Engineering an antibody Fv against ribosome hibernation promoting factor

A tyrosine on a helix marks this site on ribosome hibernation promoting factor from Pseudomonadota. Near it lie a patch of aliphatic side chains and several aspartates. The binder is an antibody Fv whose heavy chain (HC) and light chain (LC) are each numbered sequentially, and residues without a chain label belong to the target. All structures and binding outcomes here are computed predictions, not laboratory measurements.

Target sequence: MKINITGHHLEITNGINDHIHNKIKKIKGHADYILEVKVILSVDNITHNAEANIHLPKTTLHAKCSSNDMYKSIDLLINKLDKQIIKHKEKMTDHHPLDNPKRADFSNEN

Starting design: VH: QVQLVQSGAEVKKPGASVKVSCKAFGYTFTYHAMHWVRQAPGQGLEWVGWIYIRNGKTNYAQKFQGRVTMTRDTSISTAYMELSRLRSDDTAVYYCARSDLLDKALDIWGQGTMVTVSS VL: DIQMTQSPSSVSASVGDRVTIACRASESIGKRLNWYQQRPGKAPQLLIYAASYLGSGVPSRFSGSGSGTDFTLTINSLQPEDFATYYCQQGYSYPFTFGGGTKLEIK

This is the structural model for those sequences.
Amino acid sequence: MKINITGHHLEITNGINDHIHNKIKKIKGHADYILEVKVILSVDNITHNAEANIHLPKTTLHAKCSSNDMYKSIDLLINKLDKQIIKHKEKMTDHHPLDNPKRADFSNEN
Amino acid sequence: QVQLVQSGAEVKKPGASVKVSCKAFGYTFTYHAMHWVRQAPGQGLEWVGWIYIRNGKTNYAQKFQGRVTMTRDTSISTAYMELSRLRSDDTAVYYCARSDLLDKALDIWGQGTMVTVSS
Amino acid sequence: DIQMTQSPSSVSASVGDRVTIACRASESIGKRLNWYQQRPGKAPQLLIYAASYLGSGVPSRFSGSGSGTDFTLTINSLQPEDFATYYCQQGYSYPFTFGGGTKLEIK
């Protein structure tokens, strides 16, 4: 798996680099088929933007999160991508919705 | 190599203004912020403000609002701090210091510029 | 404004000792705490950023820890060149405030 971290008009610090790698490690534990993760960070005055693409064999997952703190923006981003990976993983293995009851309770009512 | 080189010492009378320069070498100037930090003789560090180099936006400590102006010239990789209506308690070494935009760590400091305000 | 309080204001120790310096923020700053060393007559230098990351070229005898409001700088096996004043600084919100400093004197 390839990890690319880019700063848009900014330099990436070792603290941020390590934070991203440690958080991606948790996603990697859920899905060993990930080919590449591209992370782009940017700052607009007080807004810290974290954006990423996760490249899978047949699709690409995307999210962008913002806050007043880059570590928080990265945490929000990784949580959002992790939820997308879980949904993608369930879709790949879900032939019989009744065999997966912990997901059906919330989606059936809405 | 990455470094910051400041203009030389200044002696000023009360009520005057001073403009200190800080020239950057060895890095992408527009990817960082420049902070100004002062230290009165025998005292601790005091944050004056910062300038976001790419867009020129500034943030000043309240104590200096209305008296300090921070600017930059990206064509010569130089930041400036101007302090007006000088008082004797503005006597200090004035440092420029670069920070990243993420951790706000002041990782490269200039050598300092002594500004002396005396009658 | 976030007030940064350092303790002790000064400390004397011998070469080889372990020294710990504390920094407290008046409100939570997560891990956005930086440490600087200033030797007499010199500009400050970055030691630690983001609470625990070593600055470039900083010896491994320096370490930092903490989050929220309480942070520490630890110097293991104190060396003669470590005689200096140490400052913490929060990088969380404007204005970026410094602690009052801790002067480390070598016995």
């Amino acid at each position: 798996m390839k990890i690319n971290i880019t700063g848009h008009h900014l330099e990436i610090t070792n603290g941020i680099n390590d934070h991203i790698h440690n958080k991606i490690k948790k996603i990697k534990g859920h899905a060993d088929y990930i080919l590449e993760v591209k992370v782009i960070l940017s700052v607009d005055n007080i807004t810290h933007n974290a954006e990423a693409n996760i490249h899978l064999p047949k699709t690409t997952l995307h999210a962008k999160c913002s806050s007043n703190d880059m570590y928080k923006s990265i945490d929000l981003l990784i949580n959002k991508l992790d939820k997308q990976i879980i949904k993608h993983k369930e879709k790949m293995t879900d032939h019989h919705p009744l065999d997966n009851p912990k997901r059906a309770d919330f989606s059936n009512e809405n | 190599q990455v470094q910051l080189v400041q203009s030389g010492a200044e002696v000023k009378k009360p009520g005057a203004s001073v403009k200190v320069s800080c020239k950057a070498f060895g890095y992408t100037f527009t990817y960082h912020a420049m902070h100004w930090v002062r230290q009165a003789p025998g005292q601790g560090l005091e944050w004056v403000g910062w300038i976001y180099i790419r867009n020129g936006k500034t943030n000043y400590a309240q104590k200096f609002q209305g008296r300090v102006t921070m600017t930059r010239d990206t064509s010569i990789s130089t930041a400036y701090m101007e302090l007006s209506r000088l008082r004797s308690d503005d006597t200090a070494v004035y440092y420029c210091a670069r920070s990243d935009l993420l951790d706000k760590a002041l990782d490269i400091w200039g050598q300092g510029t002594m500004v002396t305000v005396s009658s | 404004d976030i007030q940064m309080t350092q303790s002790p204001s000064s400390v004397s120790a011998s070469v080889g000792d372990r020294v710990t310096i504390a920094c407290r923020a008046s409100e939570s700053i997560g891990k956005r705490l930086n440490w600087y060393q200033q030797r007499p007559g010199k500009a400050p230098q970055l030691l630690i950023y983001a609470a625990s990351y070593l600055g470039s070229g900083v010896p491994s005898r320096f370490s930092g820890s903490g989050s929220g409001t309480d942070f520490t700088l630890t110097i293991n096996s104190l060396q003669p060149e470590d005689f200096a004043t140490y400052y913490c600084q929060q990088g969380y919100s404007y204005p970026f405030t410094f602690g009052g400093g801790t002067k480390l004197e070598i016995k």

At the outset, that tyrosine, Tyr71, meets HC Asp103 and LC Arg32. CDR-H3 covers the aliphatic patch, while CDR-H2 lies beside Val43 and Asn45. Each candidate is made from, and compared with, the best design so far.

Candidate 1. LC Gly30Asp changes a CDR-L1 residue with no steady target contact. Its predicted effect, basically, is to boost binding, and it is carried forward. The aspartate makes no steady contact either, so the contacts do not explain the gain.

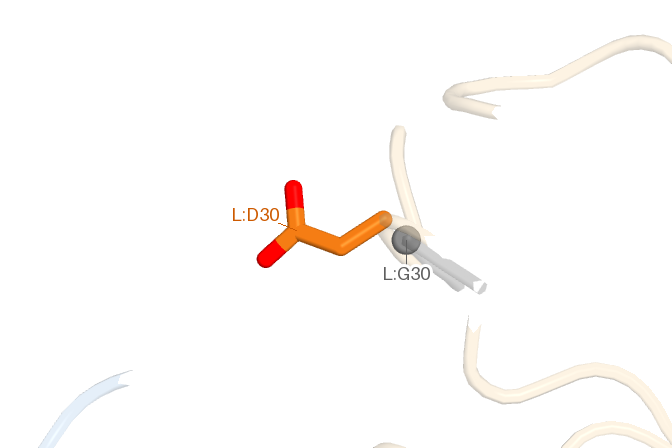
LC Gly30Asp, with the old residue gray and the new orange; target residues, blue in other close-ups, are too distant to appear. Each close-up shows one of several predicted models, with close polar atoms joined by dashes; the discussion ignores those that don't recur across predictions.

Candidate 2. HC Tyr31Thr, HC Leu101Gln and LC Tyr49Thr replace residues that respectively touch His9 and Leu10, rest against Leu10 and Val43, and hydrogen-bond to the Asn14 backbone. The model reports greatly impaired binding. HC Thr31 and HC Gln101 only graze the target, LC Thr49 disengages, and HC Tyr52 loses its hold on Val43 and Asn45. Smaller or more polar side chains probably cover this surface less well.

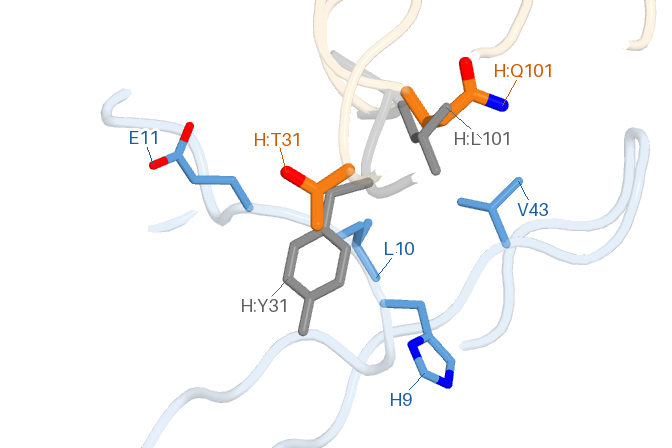
HC Leu101Gln and HC Tyr31Thr with target His9, Leu10, Glu11 and Val43.

Candidate 3. HC Leu102Met, LC Arg32Phe and LC Tyr94Gln come together. The leucine sits among Leu10, Ile12, Ile16 and Met70, the arginine pairs with Asp69 and lies against Tyr71, and the tyrosine touches Ile46. The model suggests lower affinity than before. Methionine keeps the leucine's partners, but phenylalanine cannot form the salt bridge and glutamine lets go of Ile46. Either loss could contribute.

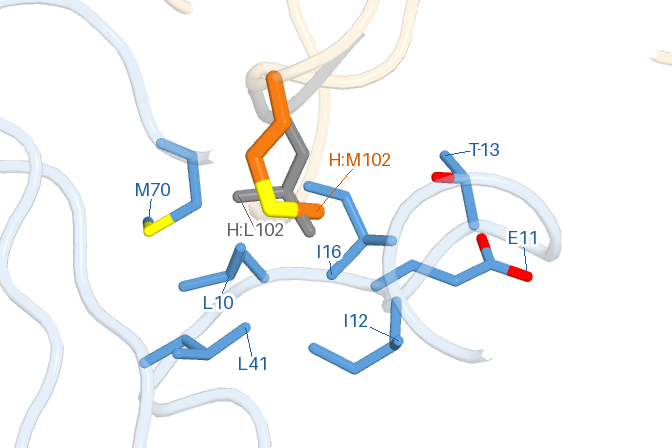
HC Leu102Met among target Leu10, Ile12, Ile16 and Met70.

Candidate 4. HC Tyr31Asp, HC Asp103Glu and HC Ala105Ser alter, in turn, the ring against His9 and Leu10, the acid hydrogen-bonded to Thr13 and Tyr71, and a residue without steady contact. The changes seem to help predicted binding, and all are kept. HC Asp31 still touches His9. HC Glu103 retains the aspartate's bonds and adds one to the Ile16 backbone, while HC Lys104 trades His48 for the Asn68 backbone and a salt bridge with Asp69. Glutamate's extra methylene may let it reach backbone amides at the start of the helix, though its contribution is not isolated.

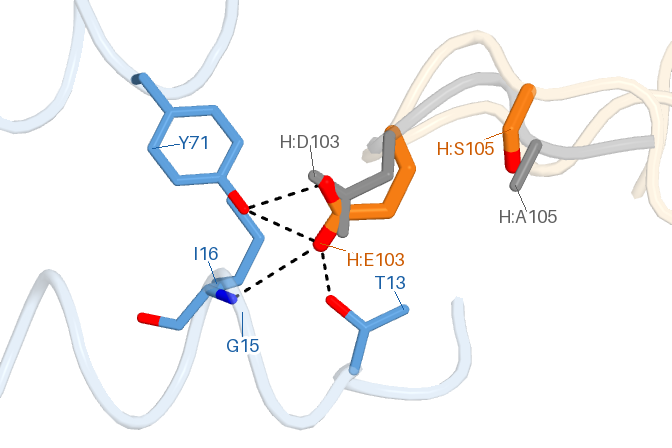
HC Asp103Glu and HC Ala105Ser with target Thr13, Gly15, Ile16 and Tyr71.

Candidate 5. The substitutions are HC Tyr52Arg, HC Asp100Asn and HC Lys104Leu. The tyrosine bonds to the Val43 backbone and lies along Asp44 and Asn45, the aspartate grazes Thr13, and the lysine engages Asn68 and Asp69. What they do, in the model, is sharply reduce binding. HC Asn100 gains a bond to the Glu11 backbone, but HC Arg52 merely brushes Asn45 and HC Leu104 has no steady partner. The lost anchors probably outweigh the new contacts.

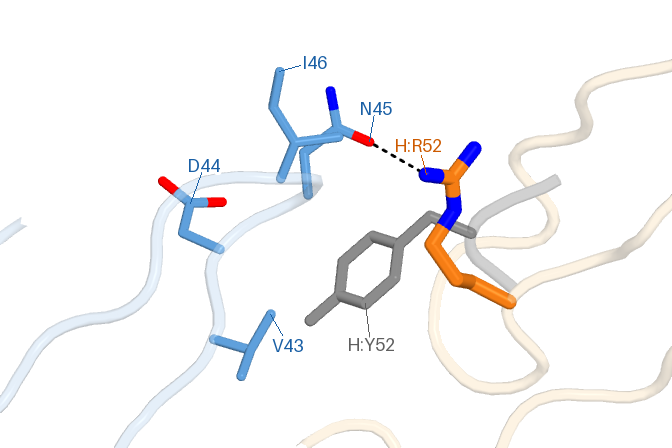
HC Tyr52Arg beside target Val43, Asp44, Asn45 and Ile46.

Candidate 6. HC Arg54Gly, HC Leu102Pro, LC Arg32Ser and LC Tyr94Asn replace partners of His9, the aliphatic patch, Asp69 and Ile46, respectively. The prediction is severely impaired binding. The Fv cannot be placed reliably, so its new contacts are unknown. Proline may distort CDR-H3, and the other substitutions all shorten contacting side chains.

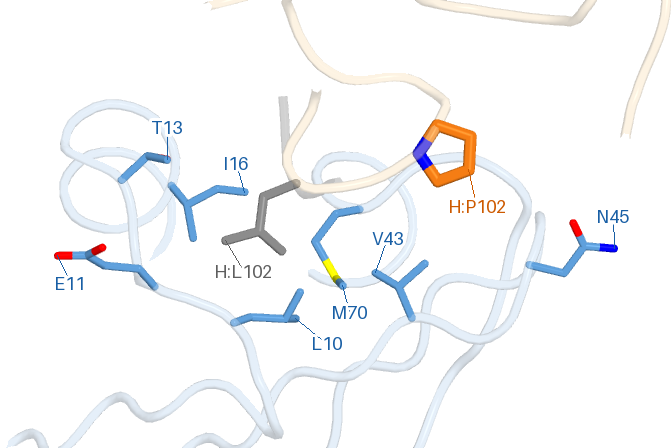
HC Leu102Pro, laid onto the earlier design's pose, with target Leu10, Ile16, Val43 and Met70.

Candidate 7. HC Leu102Trp alone enlarges the residue nestled against Leu10, Ile12, Ile16 and Met70. The model suggests that this leaves affinity lower. The indole keeps those neighbours, reaches others including Gly7, Leu41 and Val43, and the residue bonds to the Glu11 backbone. More contact need not mean better fit: the patch probably accommodates leucine with less strain.

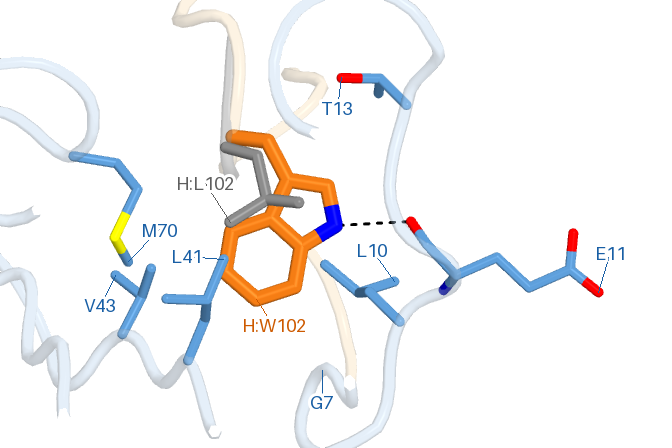
HC Leu102Trp with target Gly7, Leu10, Glu11, Leu41, Val43 and Met70.

Candidate 8. HC Asn55Arg and HC Lys57Asn change CDR-H2 residues that graze Asp44 and touch Asn45, respectively, while HC Ser99Gly and LC Tyr92Ser change residues without steady contacts. The set appears to help in the model and is carried forward. HC Arg55 forms a salt bridge with Asp44, HC Asn57 stays against Asn45, and LC Tyr49 gains a bond to the Gly15 backbone. The new charge pair is a plausible cause, but any of the substitutions could contribute.

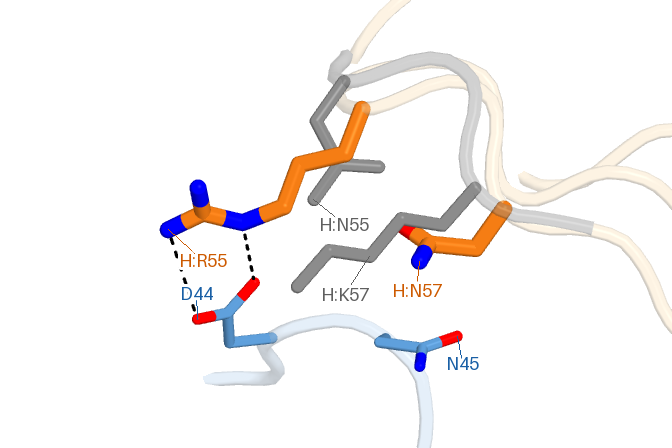
HC Asn55Arg and HC Lys57Asn beside target Asp44 and Asn45.

Candidate 9. HC Arg55His replaces the arginine just paired with Asp44. Basically, it leaves predicted binding as it was, and arginine stays. Histidine hydrogen-bonds to the same aspartate, which suggests that a polar partner suffices without a full salt bridge.

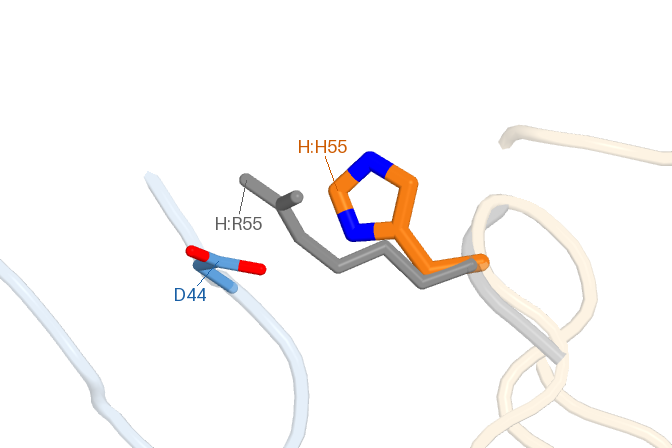
HC Arg55His beside target Asp44.

Candidate 10. HC Leu102Phe, HC Lys104Gly and HC Asp107Glu alter CDR-H3 at the aliphatic patch, at the Asn68 backbone bond and at a position without steady contact. The model returns much weaker binding. No dependable arrangement of the complex emerges. A rigid ring in the patch and a flexible glycine nearby may together unsettle the loop.

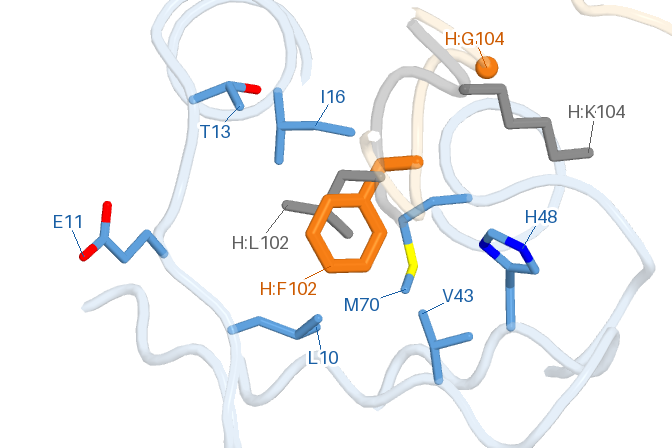
HC Leu102Phe and HC Lys104Gly, laid onto the earlier design's pose, with target Leu10, Ile16, His48 and Met70.

Candidate 11. HC Leu101Phe enlarges the side chain resting against Leu10 and Val43. The model suggests that affinity remains about where it was, so leucine is retained. Phenylalanine touches the same residues, and this position apparently accepts bulk more readily than HC 102.

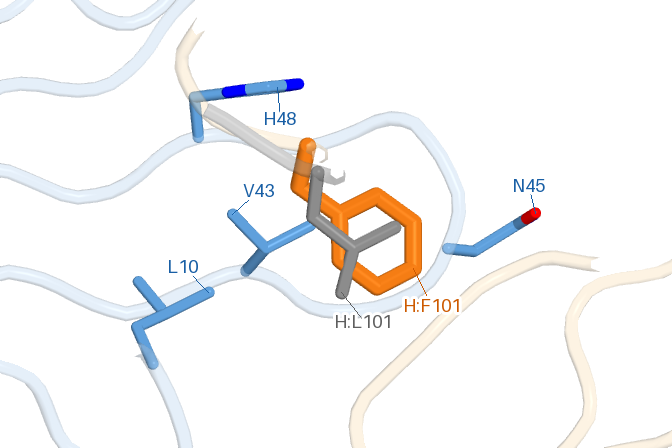
HC Leu101Phe with target Leu10, Val43, Asn45 and His48.

Candidate 12. HC Arg55His, HC Lys104Tyr and LC Tyr53Asn replace the partners of Asp44 and Asn68, along with a ring that lies across Asn14, Gly15 and Asp18 and hydrogen-bonds to the last. The changes seem to hurt predicted binding badly. The complex is too uncertain for contacts to be assigned. Since HC Arg55His alone is neutral, suspicion falls on the other two substitutions.

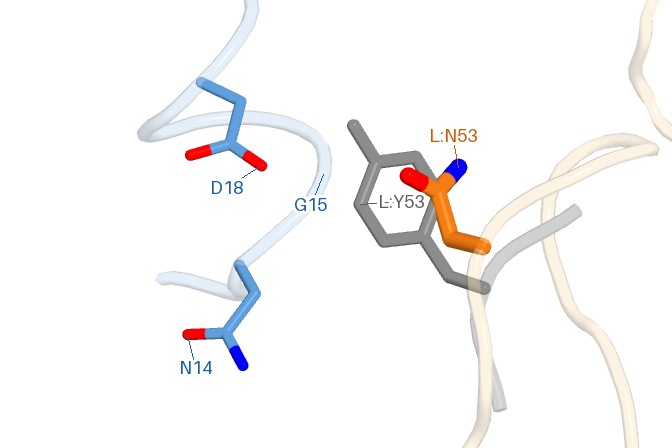
LC Tyr53Asn with target Asn14, Gly15 and Asp18.

Candidate 13. LC Tyr94Phe removes the hydroxyl from a CDR-L3 residue that now lacks steady contact. In essence it leaves modelled binding unchanged, and it is not adopted. Phenylalanine touches Ile46 while HC Leu101 loses Leu10, so the gain and loss may cancel.

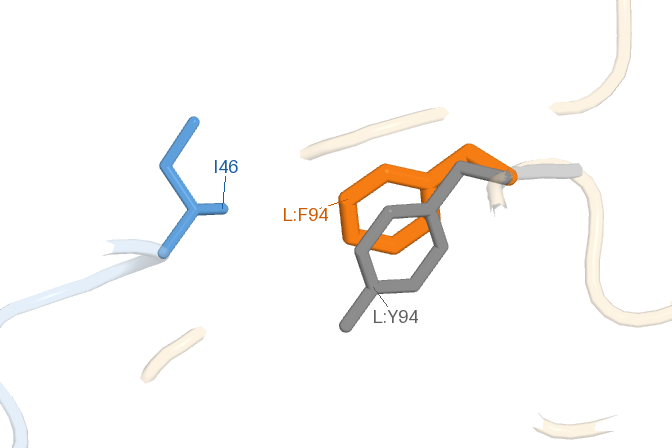
LC Tyr94Phe beside target Ile46.

Candidate 14. HC Asp100Ser, HC Leu102Tyr and LC Arg32Tyr change the residue grazing Thr13, the occupant of the aliphatic patch and the partner of Asp69 and Tyr71. The computed result is strongly impaired binding. HC Ser100 has no steady contact, and HC Tyr102 bonds to the Glu11 and Thr13 backbone but loses Ile12. LC Tyr32 offers Asp69 a hydrogen bond in place of the salt bridge and leaves Tyr71. CDR-H2 also loses packing against Asp44 and Asn45, perhaps because the new rings shift the Fv.

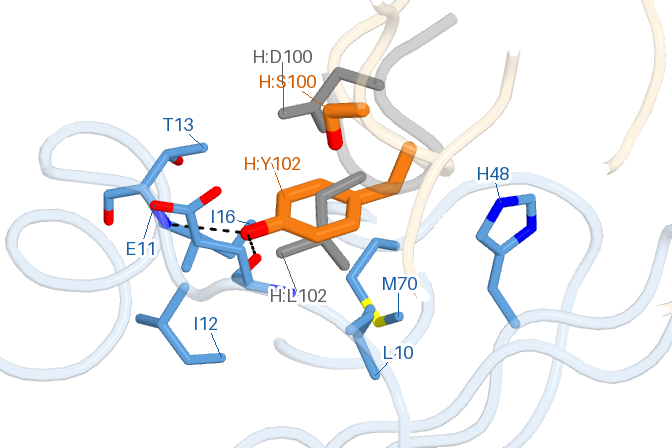
HC Leu102Tyr and HC Asp100Ser with target Leu10, Glu11, Thr13, Ile16 and Met70.

Candidate 15. HC Trp50Asn, HC Arg54Gln and HC Leu102Lys replace residues that respectively brush Asn45 and Ile46, touch His9 and fill the aliphatic patch. Their predicted effect is to reduce binding steeply. The model settles on no trustworthy placement. Burying a charge among hydrophobic side chains is costly, making the lysine a likely contributor.

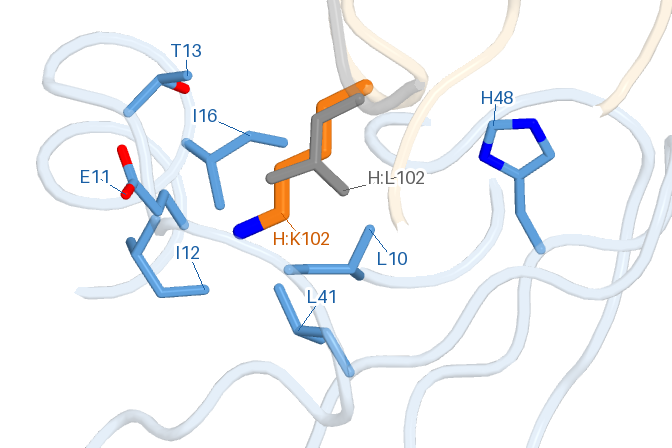
HC Leu102Lys, laid onto the earlier design's pose, with target Leu10, Ile12, Ile16 and Leu41.

Candidate 16. HC Asp31Thr, HC Tyr52Asn, HC Asp100Tyr and HC Leu102Phe alter contacts with His9, the stretch from Val43 to Asn45, Thr13 and the aliphatic patch. The model indicates far poorer binding. HC Thr31 adds Leu10, and both new rings reach Glu11 and Thr13, but HC Asn52 disengages and HC Lys104 loses Asn68. Extra contact around Glu11 apparently cannot offset those losses or possible crowding in the patch.

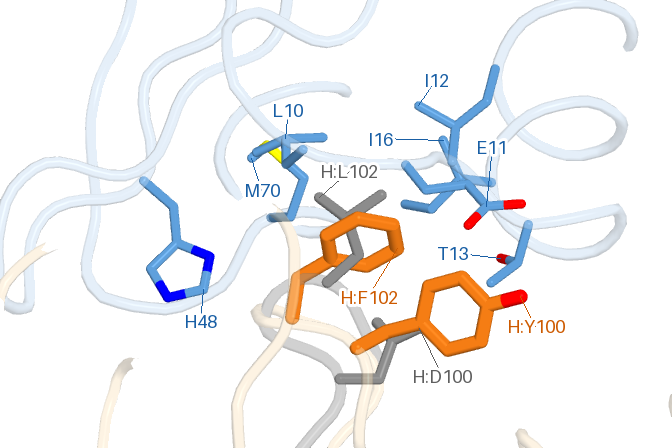
HC Leu102Phe and HC Asp100Tyr with target Leu10, Glu11, Ile12, Thr13, Ile16 and Met70.

The best design overall is candidate 8, which has a confidently modelled interface and is predicted to bind far better than the start. It carries Tyr31Asp, Asn55Arg, Lys57Asn, Ser99Gly, Asp103Glu and Ala105Ser in HC, and Gly30Asp and Tyr92Ser in LC.

Final design: VH: QVQLVQSGAEVKKPGASVKVSCKAFGYTFTDHAMHWVRQAPGQGLEWVGWIYIRRGNTNYAQKFQGRVTMTRDTSISTAYMELSRLRSDDTAVYYCARGDLLEKSLDIWGQGTMVTVSS VL: DIQMTQSPSSVSASVGDRVTIACRASESIDKRLNWYQQRPGKAPQLLIYAASYLGSGVPSRFSGSGSGTDFTLTINSLQPEDFATYYCQQGSSYPFTFGGGTKLEIK

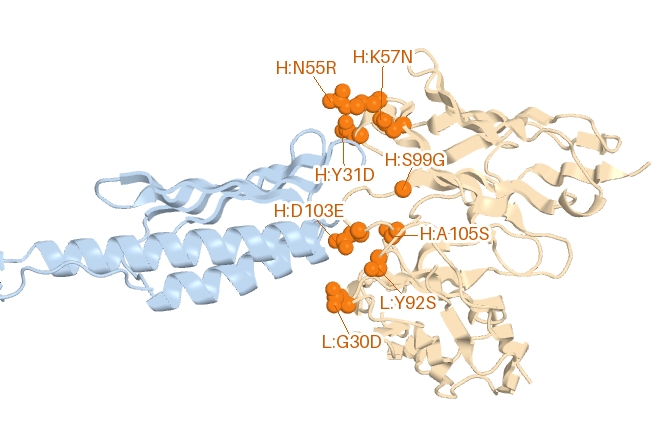
The final complex, with the target pale blue, the binder pale orange and side chains that differ from the start as orange spheres.

Against this target, the predictions favor a compact hydrophobic centre surrounded by polar anchors. Leucine suits HC 102, against Leu10, Ile12, Ile16 and Met70, while HC 101 accepts leucine or phenylalanine. The favored design has glutamate at HC 103 for Thr13, Tyr71 and the Ile16 backbone, and either arginine or histidine serves Asp44 from HC 55.

The predictions also favor keeping HC Tyr52 at the Val43 backbone, HC Lys104 at Asn68, LC Arg32 at Asp69, and LC Tyr49 and LC Tyr53 along the helix at Asn14, although that evidence comes from combined substitutions. They disfavor tryptophan at HC 102 and, less directly, other rings, proline or charge there. They likewise disfavor giving up an established anchor in exchange for more contact elsewhere.